Substitutions in a minibinder against an ABM domain-containing protein

The surface covered here is a patch of beta strands and adjoining loops, mixing aromatic, aliphatic and charged side chains. It belongs to an ABM domain-containing protein from an Oscillospiraceae bacterium, the target of a 92-residue minibinder. All structures and binding changes are computed from predicted interfaces, not measured.

Target sequence: MYNIYVVFKCFEGKREAFIERVKKEGIVDAVRSEDGCYMYDYYFSEKDPNELLLIEKWETKRHQEIHIAQPHMAKLREFKNDYIESTALGEFEIK

Starting binder: GNEYSIFVGEGFTEEEEKLLEEVFEKVKDKKSVKEVYEIAKKFFKEKGIEFKMYTHPISKDEAIIVIAIPKPKENSKSYTYLFLFIDIELEK

Backbone model:
């Protein structure tokens, strides 16, 4: 299992609009339908109204590499920077 | 009670992992996101530790809560995280 976290800092007031846009464009459903996708879920920060956490679980690192090349990910990149100020990502293991 | 998992980023100590087990023990029977947040806030304030909390709603009766301890990576501008994931049953 290849596990990734992504922390998004959204521009002020843009967090919910980003999630609405990602869902409207069908991106969440498309990612969850990819081969080897076990999780692709956004989490809302309770402390910071402009922060999101994304958790991804892929069967292998190669599945995640194929994922980033998908057309629906290219679509996300077309509008992401209108909503997201910065991202930080890393890998994690289940204890 | 509620179920949990702990996910470990690089560079955390066993004592730091135990903090997440301790806070879980305080919230394991809670049925609201707000109660969990207030308990976590008090717990980490008393210990002088910064934390983050996130929620993924599943339904009106279920959510996933993430409690995270961020730590700067050595010789880096980035962070690593220790995560506690709680699958919480919500009371109406």
């Amino acid at each position: 299992m290849y596990n990734i976290y992504v922390v998004f800092k959204c521009f002020e007031g843009k967090r919910e609009a980003f999630i609405e846009r990602v869902k409207k464009e069908g991106i969440v459903d498309a990612v969850r339908s990819e081969d080897g996708c076990y999780m692709y879920d956004y989490y809302f920060s309770e402390k910071d109204p402009n922060e999101l956490l994304l958790i991804e679980k892929w069967e292998t690192k190669r599945h995640q590499e194929i994922h980033i090349a998908q057309p629906h990910m290219a679509k996300l990149r077309e509008f992401k920077n209108d909503y997201i100020e910065s991202t930080a990502l890393g890998e994690f293991e289940i204890k | 009670g509620n179920e949990y998992s702990i996910f470990v980023g690089e560079g955390f100590t066993e004592e730091e992992e135990k903090l997440l087990e301790e806070v879980f023990e305080k919230v394991k029977d809670k049925k609201s996101v707000k109660e969990v947040y207030e308990i976590a806030k008090k717990f980490f304030k008393e210990k002088g530790i910064e934390f983050k909390m996130y929620t993924h709603p599943i339904s009106k009766d279920e959510a996933i809560i993430v409690i995270a301890i961020p730590k700067p990576k050595e010789n880096s501008k980035s962070y690593t995280y220790l995560f506690l994931f709680i699958d919480i049953e919500l009371e109406k």

Each round makes substitutions in the binder, starting from the best design so far, and is judged against that design.

Round 1 changes glutamate 17 to arginine and tyrosine 81 to serine. The helical glutamate forms a salt bridge with target Lys95, and the tyrosine rests on target Tyr5 and Val7. What is the expected binding outcome?

Result: Probably much weaker binding, with no reliable placement of the binder. Charge repulsion and the loss of an aromatic ring could both contribute.

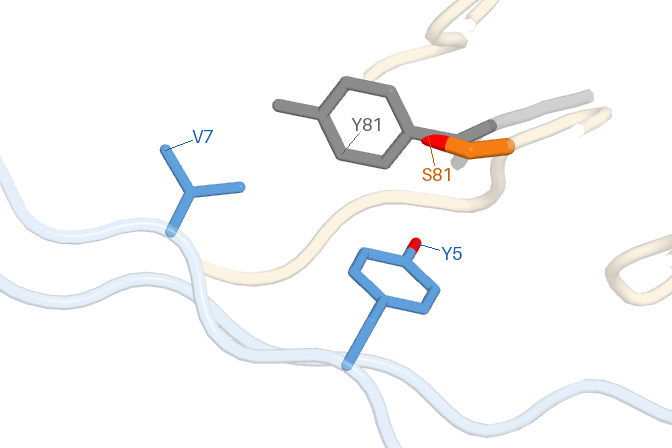
Tyrosine 81 to serine beside target Tyr5 and Val7, with the old side chain gray, the new one orange and target residues blue. Only one of the repeated predictions is pictured each time, with dashes for its possible hydrogen bonds; the discussion ignores those that don't recur across predictions.

Round 2 changes valine 8 to proline, tyrosine 37 to tryptophan, lysine 52 to glycine and methionine 53 to isoleucine. Binder Val8 and Met53 pair backbones with target Glu93 and Glu46, respectively. Binder Tyr37 touches target Glu46, and binder Lys52 forms a salt bridge with target Glu51. Would this variant bind less well?

Result: Yes, far less well in the prediction, and its position is uncertain. Proline lacks a backbone hydrogen to donate, so disrupted strand pairing is one candidate.

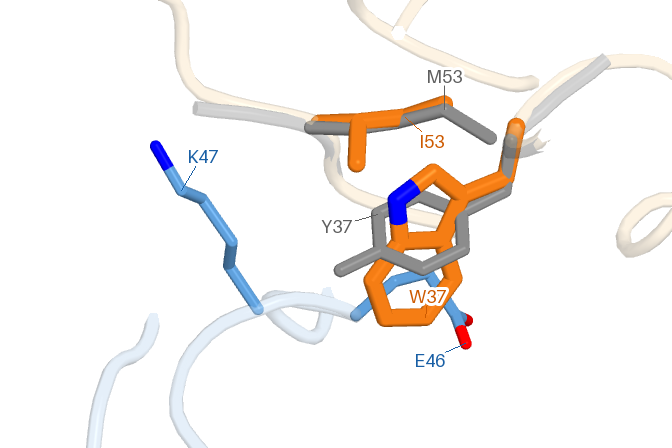
Methionine 53 to isoleucine and tyrosine 37 to tryptophan near target Glu46 and Lys47.

Round 3 changes isoleucine 6 to glutamate and tyrosine 81 to phenylalanine. The first pairs its backbone with target Lys95; the second, in strand 4, covers target Tyr5 and Val7. What happens to binding?

Result: Binding probably improves, and both substitutions are carried forward. The same contacts remain. A ring without a hydroxyl may suit this nonpolar spot, though the glutamate could also help.

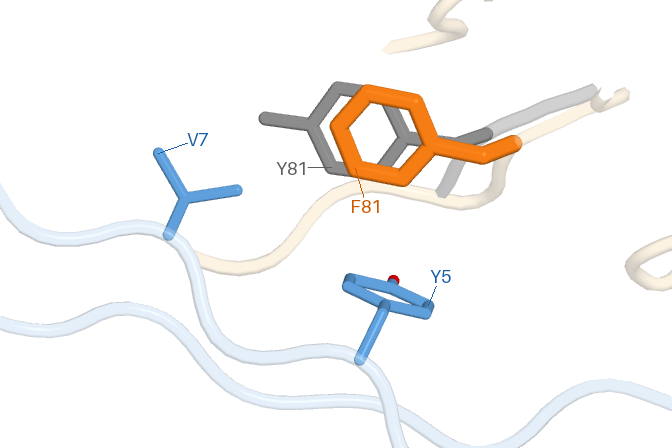
Tyrosine 81 to phenylalanine beside target Tyr5 and Val7.

Round 4 changes glutamate 6 to serine, glutamate 17 to glutamine, glutamate 50 to methionine and tyrosine 54 to leucine. Binder Glu6 pairs backbones with target Lys95, while binder Glu17 and Glu50 form salt bridges with target Lys95 and Lys47. Binder Tyr54, in strand 2, nestles among target Tyr43, Phe44, Ser45 and Leu53 and hydrogen-bonds to target Glu51. How should this compare with the best design so far?

Result: Likely severely impaired, without a dependable binding arrangement. Losing the tyrosine and the charge pairs together may be too much.

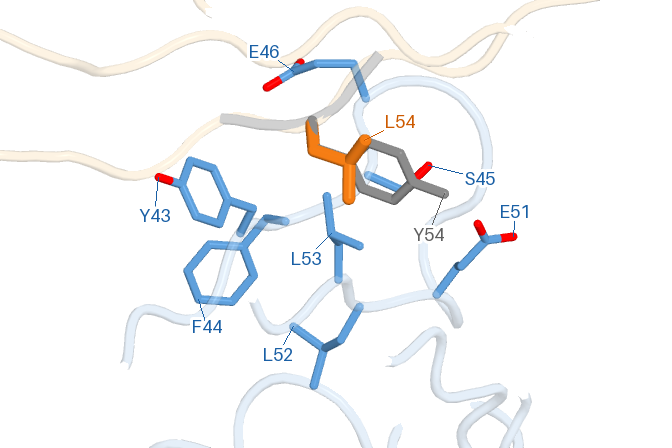
Tyrosine 54 to leucine, laid onto the earlier design's pose, near target Tyr43, Glu51 and Leu53.

Round 5 changes glutamate 6 to isoleucine, phenylalanine 7 to leucine, threonine 80 to serine and phenylalanine 85 to proline. In order, these pair with the target's Lys95 backbone, lean on its Phe92 and Ile94, graze its Tyr5 and contact its Ile55. What outcome is expected?

Result: Probably improved binding, and all four are carried forward. Binder Ile6 and Leu7 keep those contacts, binder Pro85 has no lasting partner, and binder Tyr37 gains target Lys47, while binder Val66 loses target Leu53. These shifts do not clearly explain the gain.

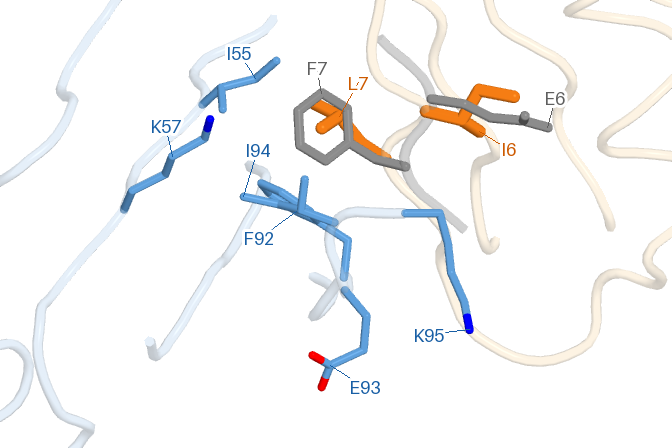
Phenylalanine 7 to leucine and glutamate 6 to isoleucine near target Phe92, Ile94 and Lys95.

Round 6 changes valine 33 to isoleucine, tyrosine 37 to tryptophan, isoleucine 64 to leucine and phenylalanine 83 to glutamine. The first two, in helix 2, meet target Glu46, the tyrosine also reaching target Lys47. Binder Ile64 touches target Tyr43, and binder Phe83 covers target Tyr5 and Leu53. Would binding be weaker?

Result: Yes, it is predicted to be. Binder Trp37 and Leu64 hold their contacts, but Ile33 and Gln83 only skim the target, and a backbone hydrogen bond to target Lys47 disappears. Polar glutamine may be a poor cover for a nonpolar patch.

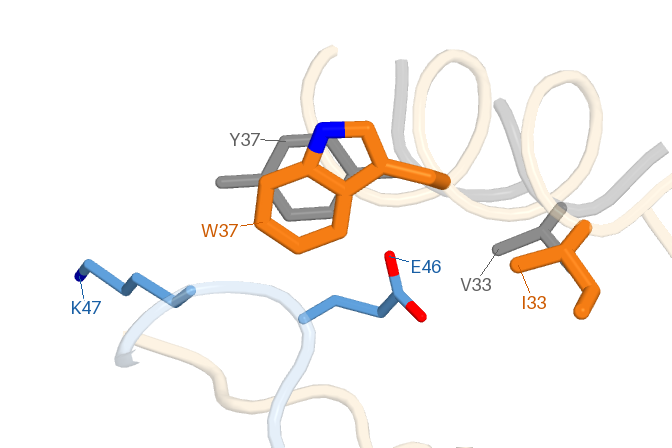
Tyrosine 37 to tryptophan and valine 33 to isoleucine near target Glu46 and Lys47.

Round 7 changes glycine 9 to glutamine, glutamate 17 to alanine, tyrosine 37 to glycine and phenylalanine 83 to leucine. The loop glycine brushes target Glu91 and Phe92, and the glutamate now only grazes target Lys95. The tyrosine meets target Glu46 and Lys47, the phenylalanine target Tyr5 and Leu53. What becomes of binding?

Result: It probably deteriorates sharply. Binder Gln9 adds hydrogen bonds to target Tyr5 and Glu91, but Ala17 and Gly37 lose touch and Leu83 hardly reaches the target. The new bonds apparently cannot offset the losses.

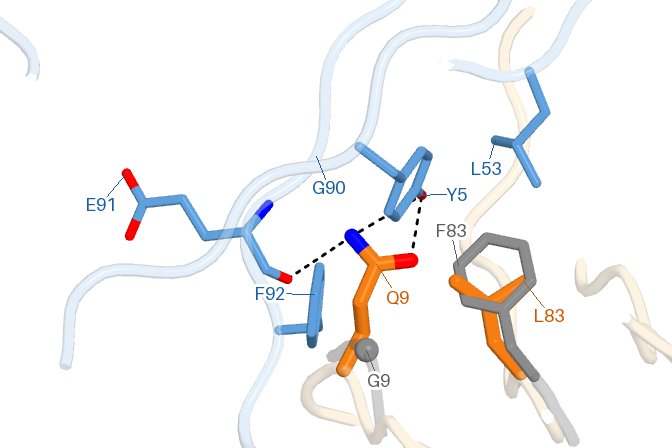
Glycine 9 to glutamine and phenylalanine 83 to leucine near target Tyr5, Leu53, Glu91 and Phe92.

Round 8 changes valine 66 to tyrosine and tyrosine 79 to valine. The valine, in strand 3, touches target Tyr43, and the tyrosine's backbone hydrogen-bonds to target Tyr5. How is the variant likely to compare?

Result: Likely impaired. Binder Tyr66 also reaches target Leu53 and Ile55, but the bond at binder position 79 goes, and binder Pro57 leaves target Phe44. The larger ring may displace its neighbours.

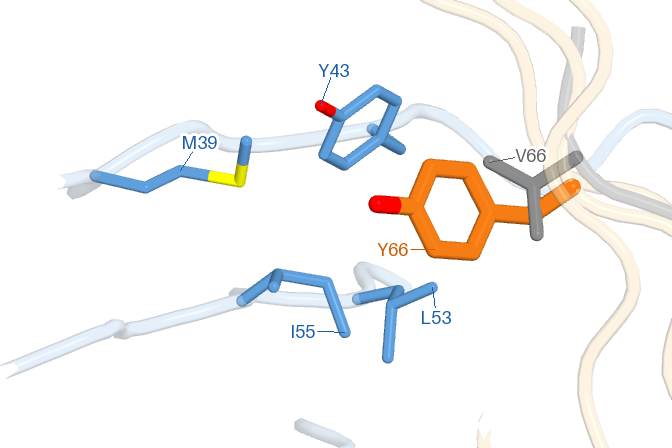
Valine 66 to tyrosine near target Tyr43, Leu53 and Ile55.

Round 9 changes leucine 7 to valine and glycine 9 to tyrosine. The leucine lies against target Phe92 and Ile94; the glycine brushes target Glu91 and Phe92. What is the expected effect?

Result: Probably greatly diminished binding. Binder Tyr9 makes fuller contact, but binder Val7 loses target Ile94. Valine may be too short, or the loop may need glycine's flexibility.

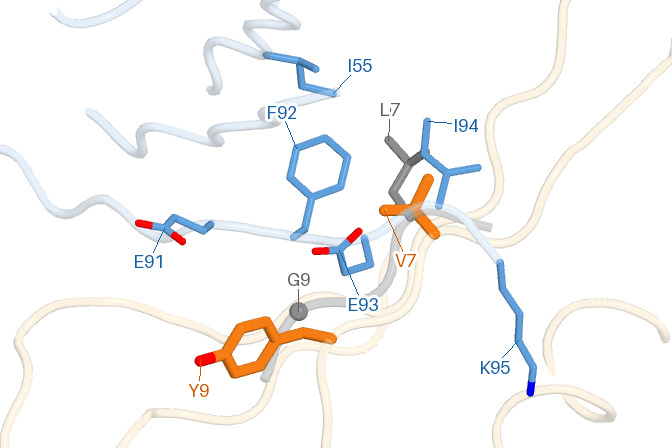
Leucine 7 to valine and glycine 9 to tyrosine near target Glu91, Phe92 and Ile94.

Round 10 changes valine 66 to isoleucine and serine 80 to glycine. The valine sits against target Tyr43, and the serine lightly touches target Tyr5. Would the variant bind less well?

Result: Yes, much less well by prediction. Binder Ile66 adds target Leu53, so the contacts do not explain it. Glycine might loosen strand 4.

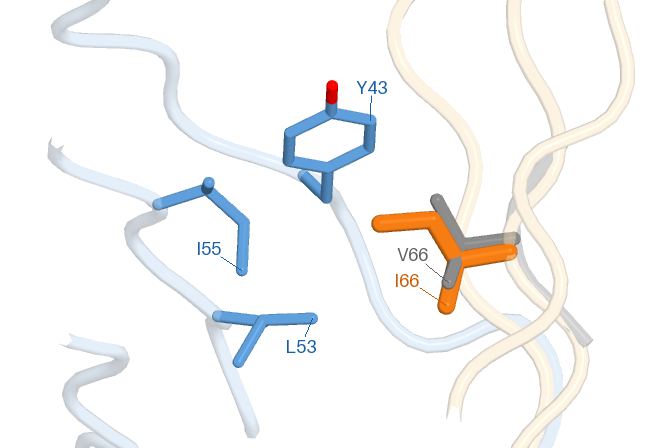
Valine 66 to isoleucine near target Tyr43, Leu53 and Ile55.

Round 11 changes serine 5 to arginine, valine 8 to aspartate, methionine 53 to histidine and phenylalanine 81 to histidine. The serine grazes target Ile94 and Lys95, the valine and methionine pair backbones with target Glu93 and Glu46, and the phenylalanine covers target Tyr5 and Val7. What happens to binding?

Result: It probably falls steeply, and no convincing complex emerges. Aspartate beside a target glutamate and histidine on a nonpolar patch are both plausible liabilities.

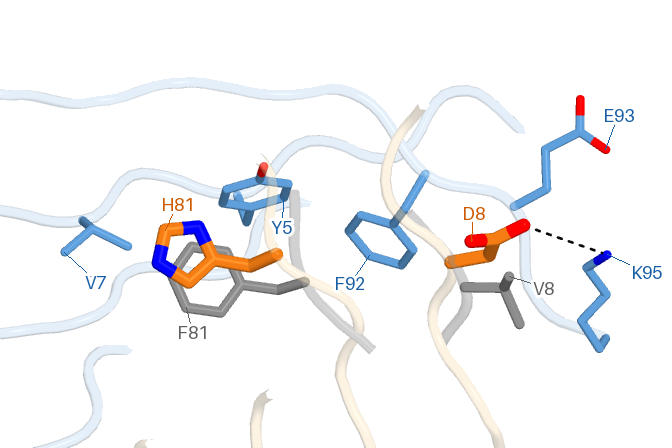
Valine 8 to aspartate and phenylalanine 81 to histidine near target Glu93, Tyr5 and Val7.

Round 12 changes serine 5 to alanine, tyrosine 37 to arginine, glutamate 50 to aspartate and tyrosine 54 to leucine. The serine and glutamate make only glancing contacts. Binder Tyr37 meets target Glu46 and Lys47, and binder Tyr54 sits by target Tyr43, bonded to target Glu51. How should it fare?

Result: Likely far worse. Binder Arg37 forms a salt bridge with target Glu46, but contacts with target Lys47 go. Binder Leu54 keeps most neighbours yet loses target Glu51, suggesting that the tyrosine hydroxyl matters.

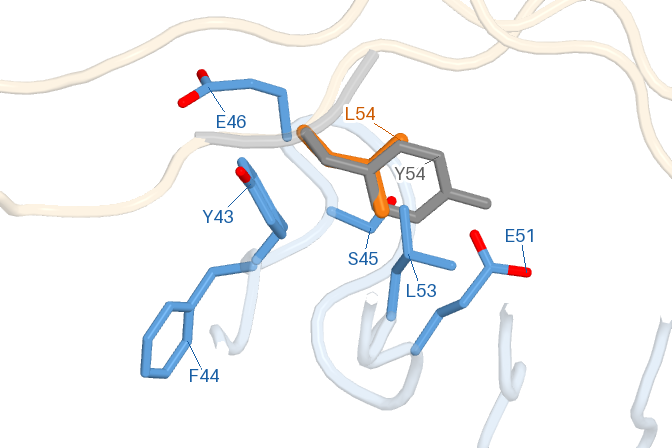
Tyrosine 54 to leucine near target Tyr43, Phe44, Glu51 and Leu53.

Round 13 changes serine 5 to alanine, glutamate 50 to glutamine, lysine 52 to glutamine and tyrosine 79 to arginine. The first two are marginal contacts, the lysine pairs with target Glu51, and the tyrosine's backbone bonds to target Tyr5. What is the expected outcome?

Result: Probably about the same binding, and the substitutions are not kept. The salt bridge goes, so it seems dispensable here. Binder Arg79 preserves the backbone bond, which needs no aromatic ring.

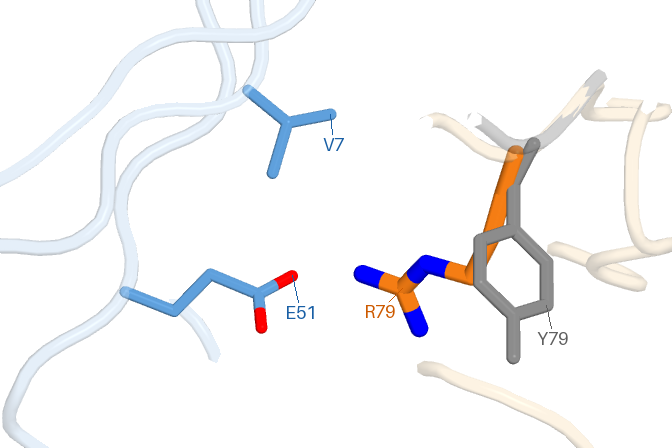
Tyrosine 79 to arginine near target Val7 and Glu51.

Round 14 changes serine 80 to leucine and phenylalanine 81 to tyrosine. The serine skims target Tyr5, and the ring covers target Tyr5 and Val7. Would binding suffer?

Result: Yes, heavily, in the prediction. Both contacts persist, offering no explanation. An unwelcome hydroxyl would agree with round 3, but the leucine could equally be responsible.

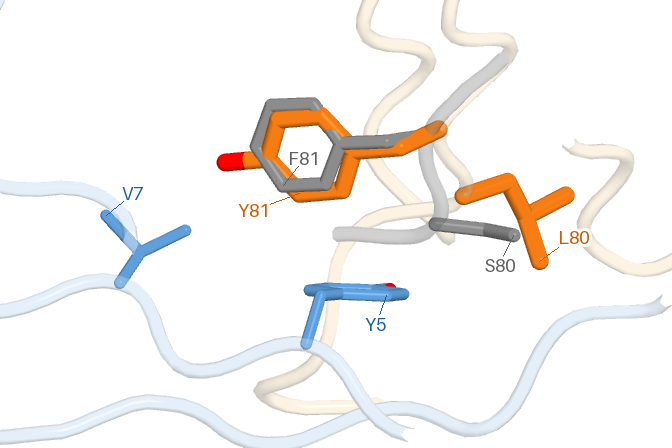
Phenylalanine 81 to tyrosine and serine 80 to leucine near target Tyr5 and Val7.

Round 15 changes glutamate 10 to aspartate, phenylalanine 51 to aspartate, tyrosine 54 to methionine and phenylalanine 81 to valine. In order, these graze the target's Glu91, bond by backbone to its Lys47, bond to its Glu51 and cover its Tyr5 and Val7. What happens to binding?

Result: It probably deteriorates badly, with the docking left uncertain. Removing these aromatic rings may damage both interface and fold.

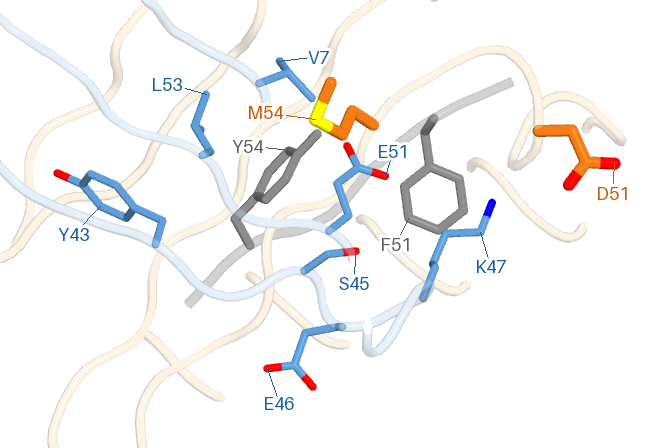
Tyrosine 54 to methionine and phenylalanine 51 to aspartate, laid onto the earlier design's pose, near target Tyr43, Lys47 and Glu51.

Round 16 changes leucine 7 to tryptophan, glycine 9 to valine, methionine 53 to lysine and threonine 55 to leucine. The first two lie by target Phe92. The methionine and threonine pair backbones with target Glu46 and Phe44, and the threonine also hydrogen-bonds to target Glu46. How is this likely to compare?

Result: Likely much impaired. Binder Trp7 and Val9 reach further, and binder Lys53 gains a salt bridge with target Glu46. However, the threonine's bond to that glutamate and contacts with target Lys47 vanish, perhaps because the added bulk shifts the binder.

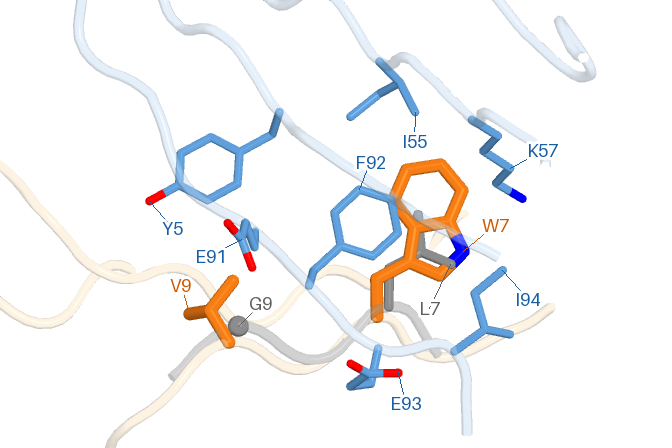
Leucine 7 to tryptophan and glycine 9 to valine near target Tyr5, Ile55, Phe92 and Ile94.

Round 17 changes isoleucine 6 to valine and glutamate 17 to phenylalanine. The isoleucine pairs backbones with target Lys95, which the glutamate only grazes. What outcome is expected?

Result: Probably diminished binding. The pairing survives and binder Phe17 leans on the lysine, so no lost contact accounts for it. An acidic neighbour may suit that lysine better.

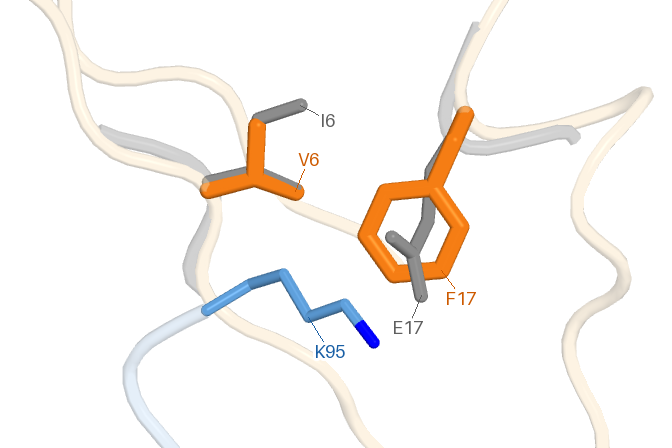
Isoleucine 6 to valine and glutamate 17 to phenylalanine near target Lys95.

Round 18 changes leucine 7 to histidine, methionine 53 to tyrosine, tyrosine 54 to glycine and tyrosine 79 to aspartate. In order, these meet the target's Phe92 and Ile94, its Glu46, its patch around Tyr43 and Glu51, and its Tyr5. Would this bind less well?

Result: Yes, far less well by prediction, with no trustworthy placement. Glycine would leave a cavity where binder Tyr54 sat, although the other substitutions may contribute.

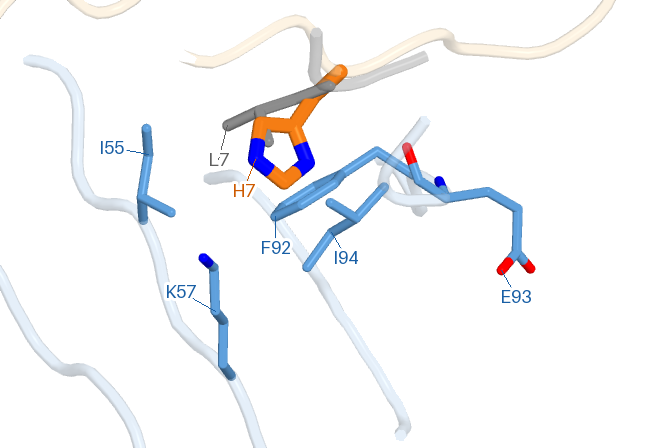
Leucine 7 to histidine, laid onto the earlier design's pose, near target Phe92 and Ile94.

Round 19 changes isoleucine 6 to tyrosine, tyrosine 54 to methionine, lysine 73 to asparagine and serine 80 to methionine. The isoleucine pairs with target Lys95, the tyrosine bonds to target Glu51, and the others brush target Tyr5. What happens to binding?

Result: It probably weakens greatly, and the binder's position is again unresolved. Methionine offers neither ring nor hydroxyl at binder position 54, a likely but unisolated cause.

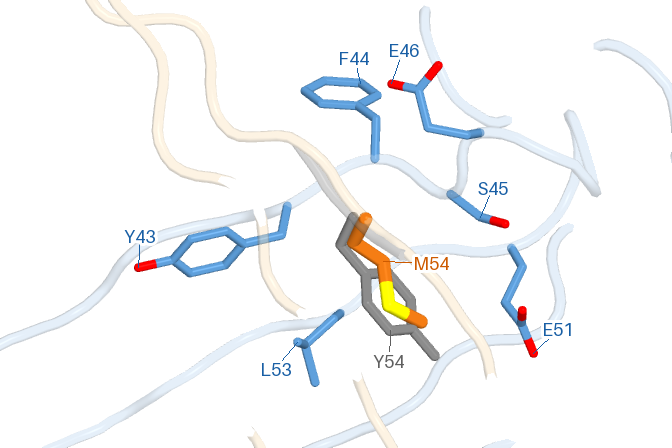
Tyrosine 54 to methionine near target Tyr43, Phe44, Glu51 and Leu53.

The best design overall comes from round 5. It differs from the start by phenylalanine 7 to leucine, threonine 80 to serine, tyrosine 81 to phenylalanine and phenylalanine 85 to proline. It is predicted to bind far better, with a confidently modelled interface.

Final binder: GNEYSILVGEGFTEEEEKLLEEVFEKVKDKKSVKEVYEIAKKFFKEKGIEFKMYTHPISKDEAIIVIAIPKPKENSKSYSFLFLPIDIELEK

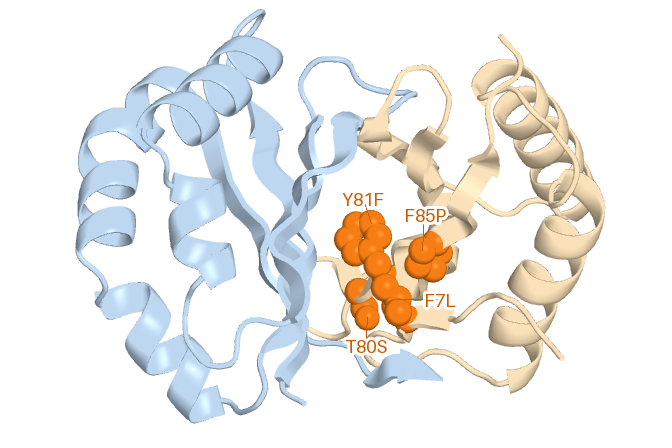
The whole final complex, with the target pale blue, the binder pale orange and side chains that differ from the start as orange spheres.

Since substitutions always came in groups, preferences at single positions are inferences. The predictions favor backbone pairing along two target strands: binder Ile6 and Val8 with target Lys95 and Glu93, and binder Met53 and Thr55 with target Glu46 and Phe44. They favor tyrosine at binder position 54, its ring by target Tyr43 and Leu53 and its hydroxyl on target Glu51; every variant replacing it fares far worse.

They also favor phenylalanines at binder positions 81 and 83 over target Tyr5, Val7 and Leu53, leucine at 7 against target Phe92 and Ile94, and tyrosine at 37 beside target Glu46 and Lys47. Small residues seem best at binder positions 9 (glycine), 66 (valine) and 80 (serine), while 5, 50, 52 and 79 allow some freedom. The predictions argue against proline in the pairing strands, polar side chains over the nonpolar patches, and bulk or salt bridges added at the cost of existing contacts.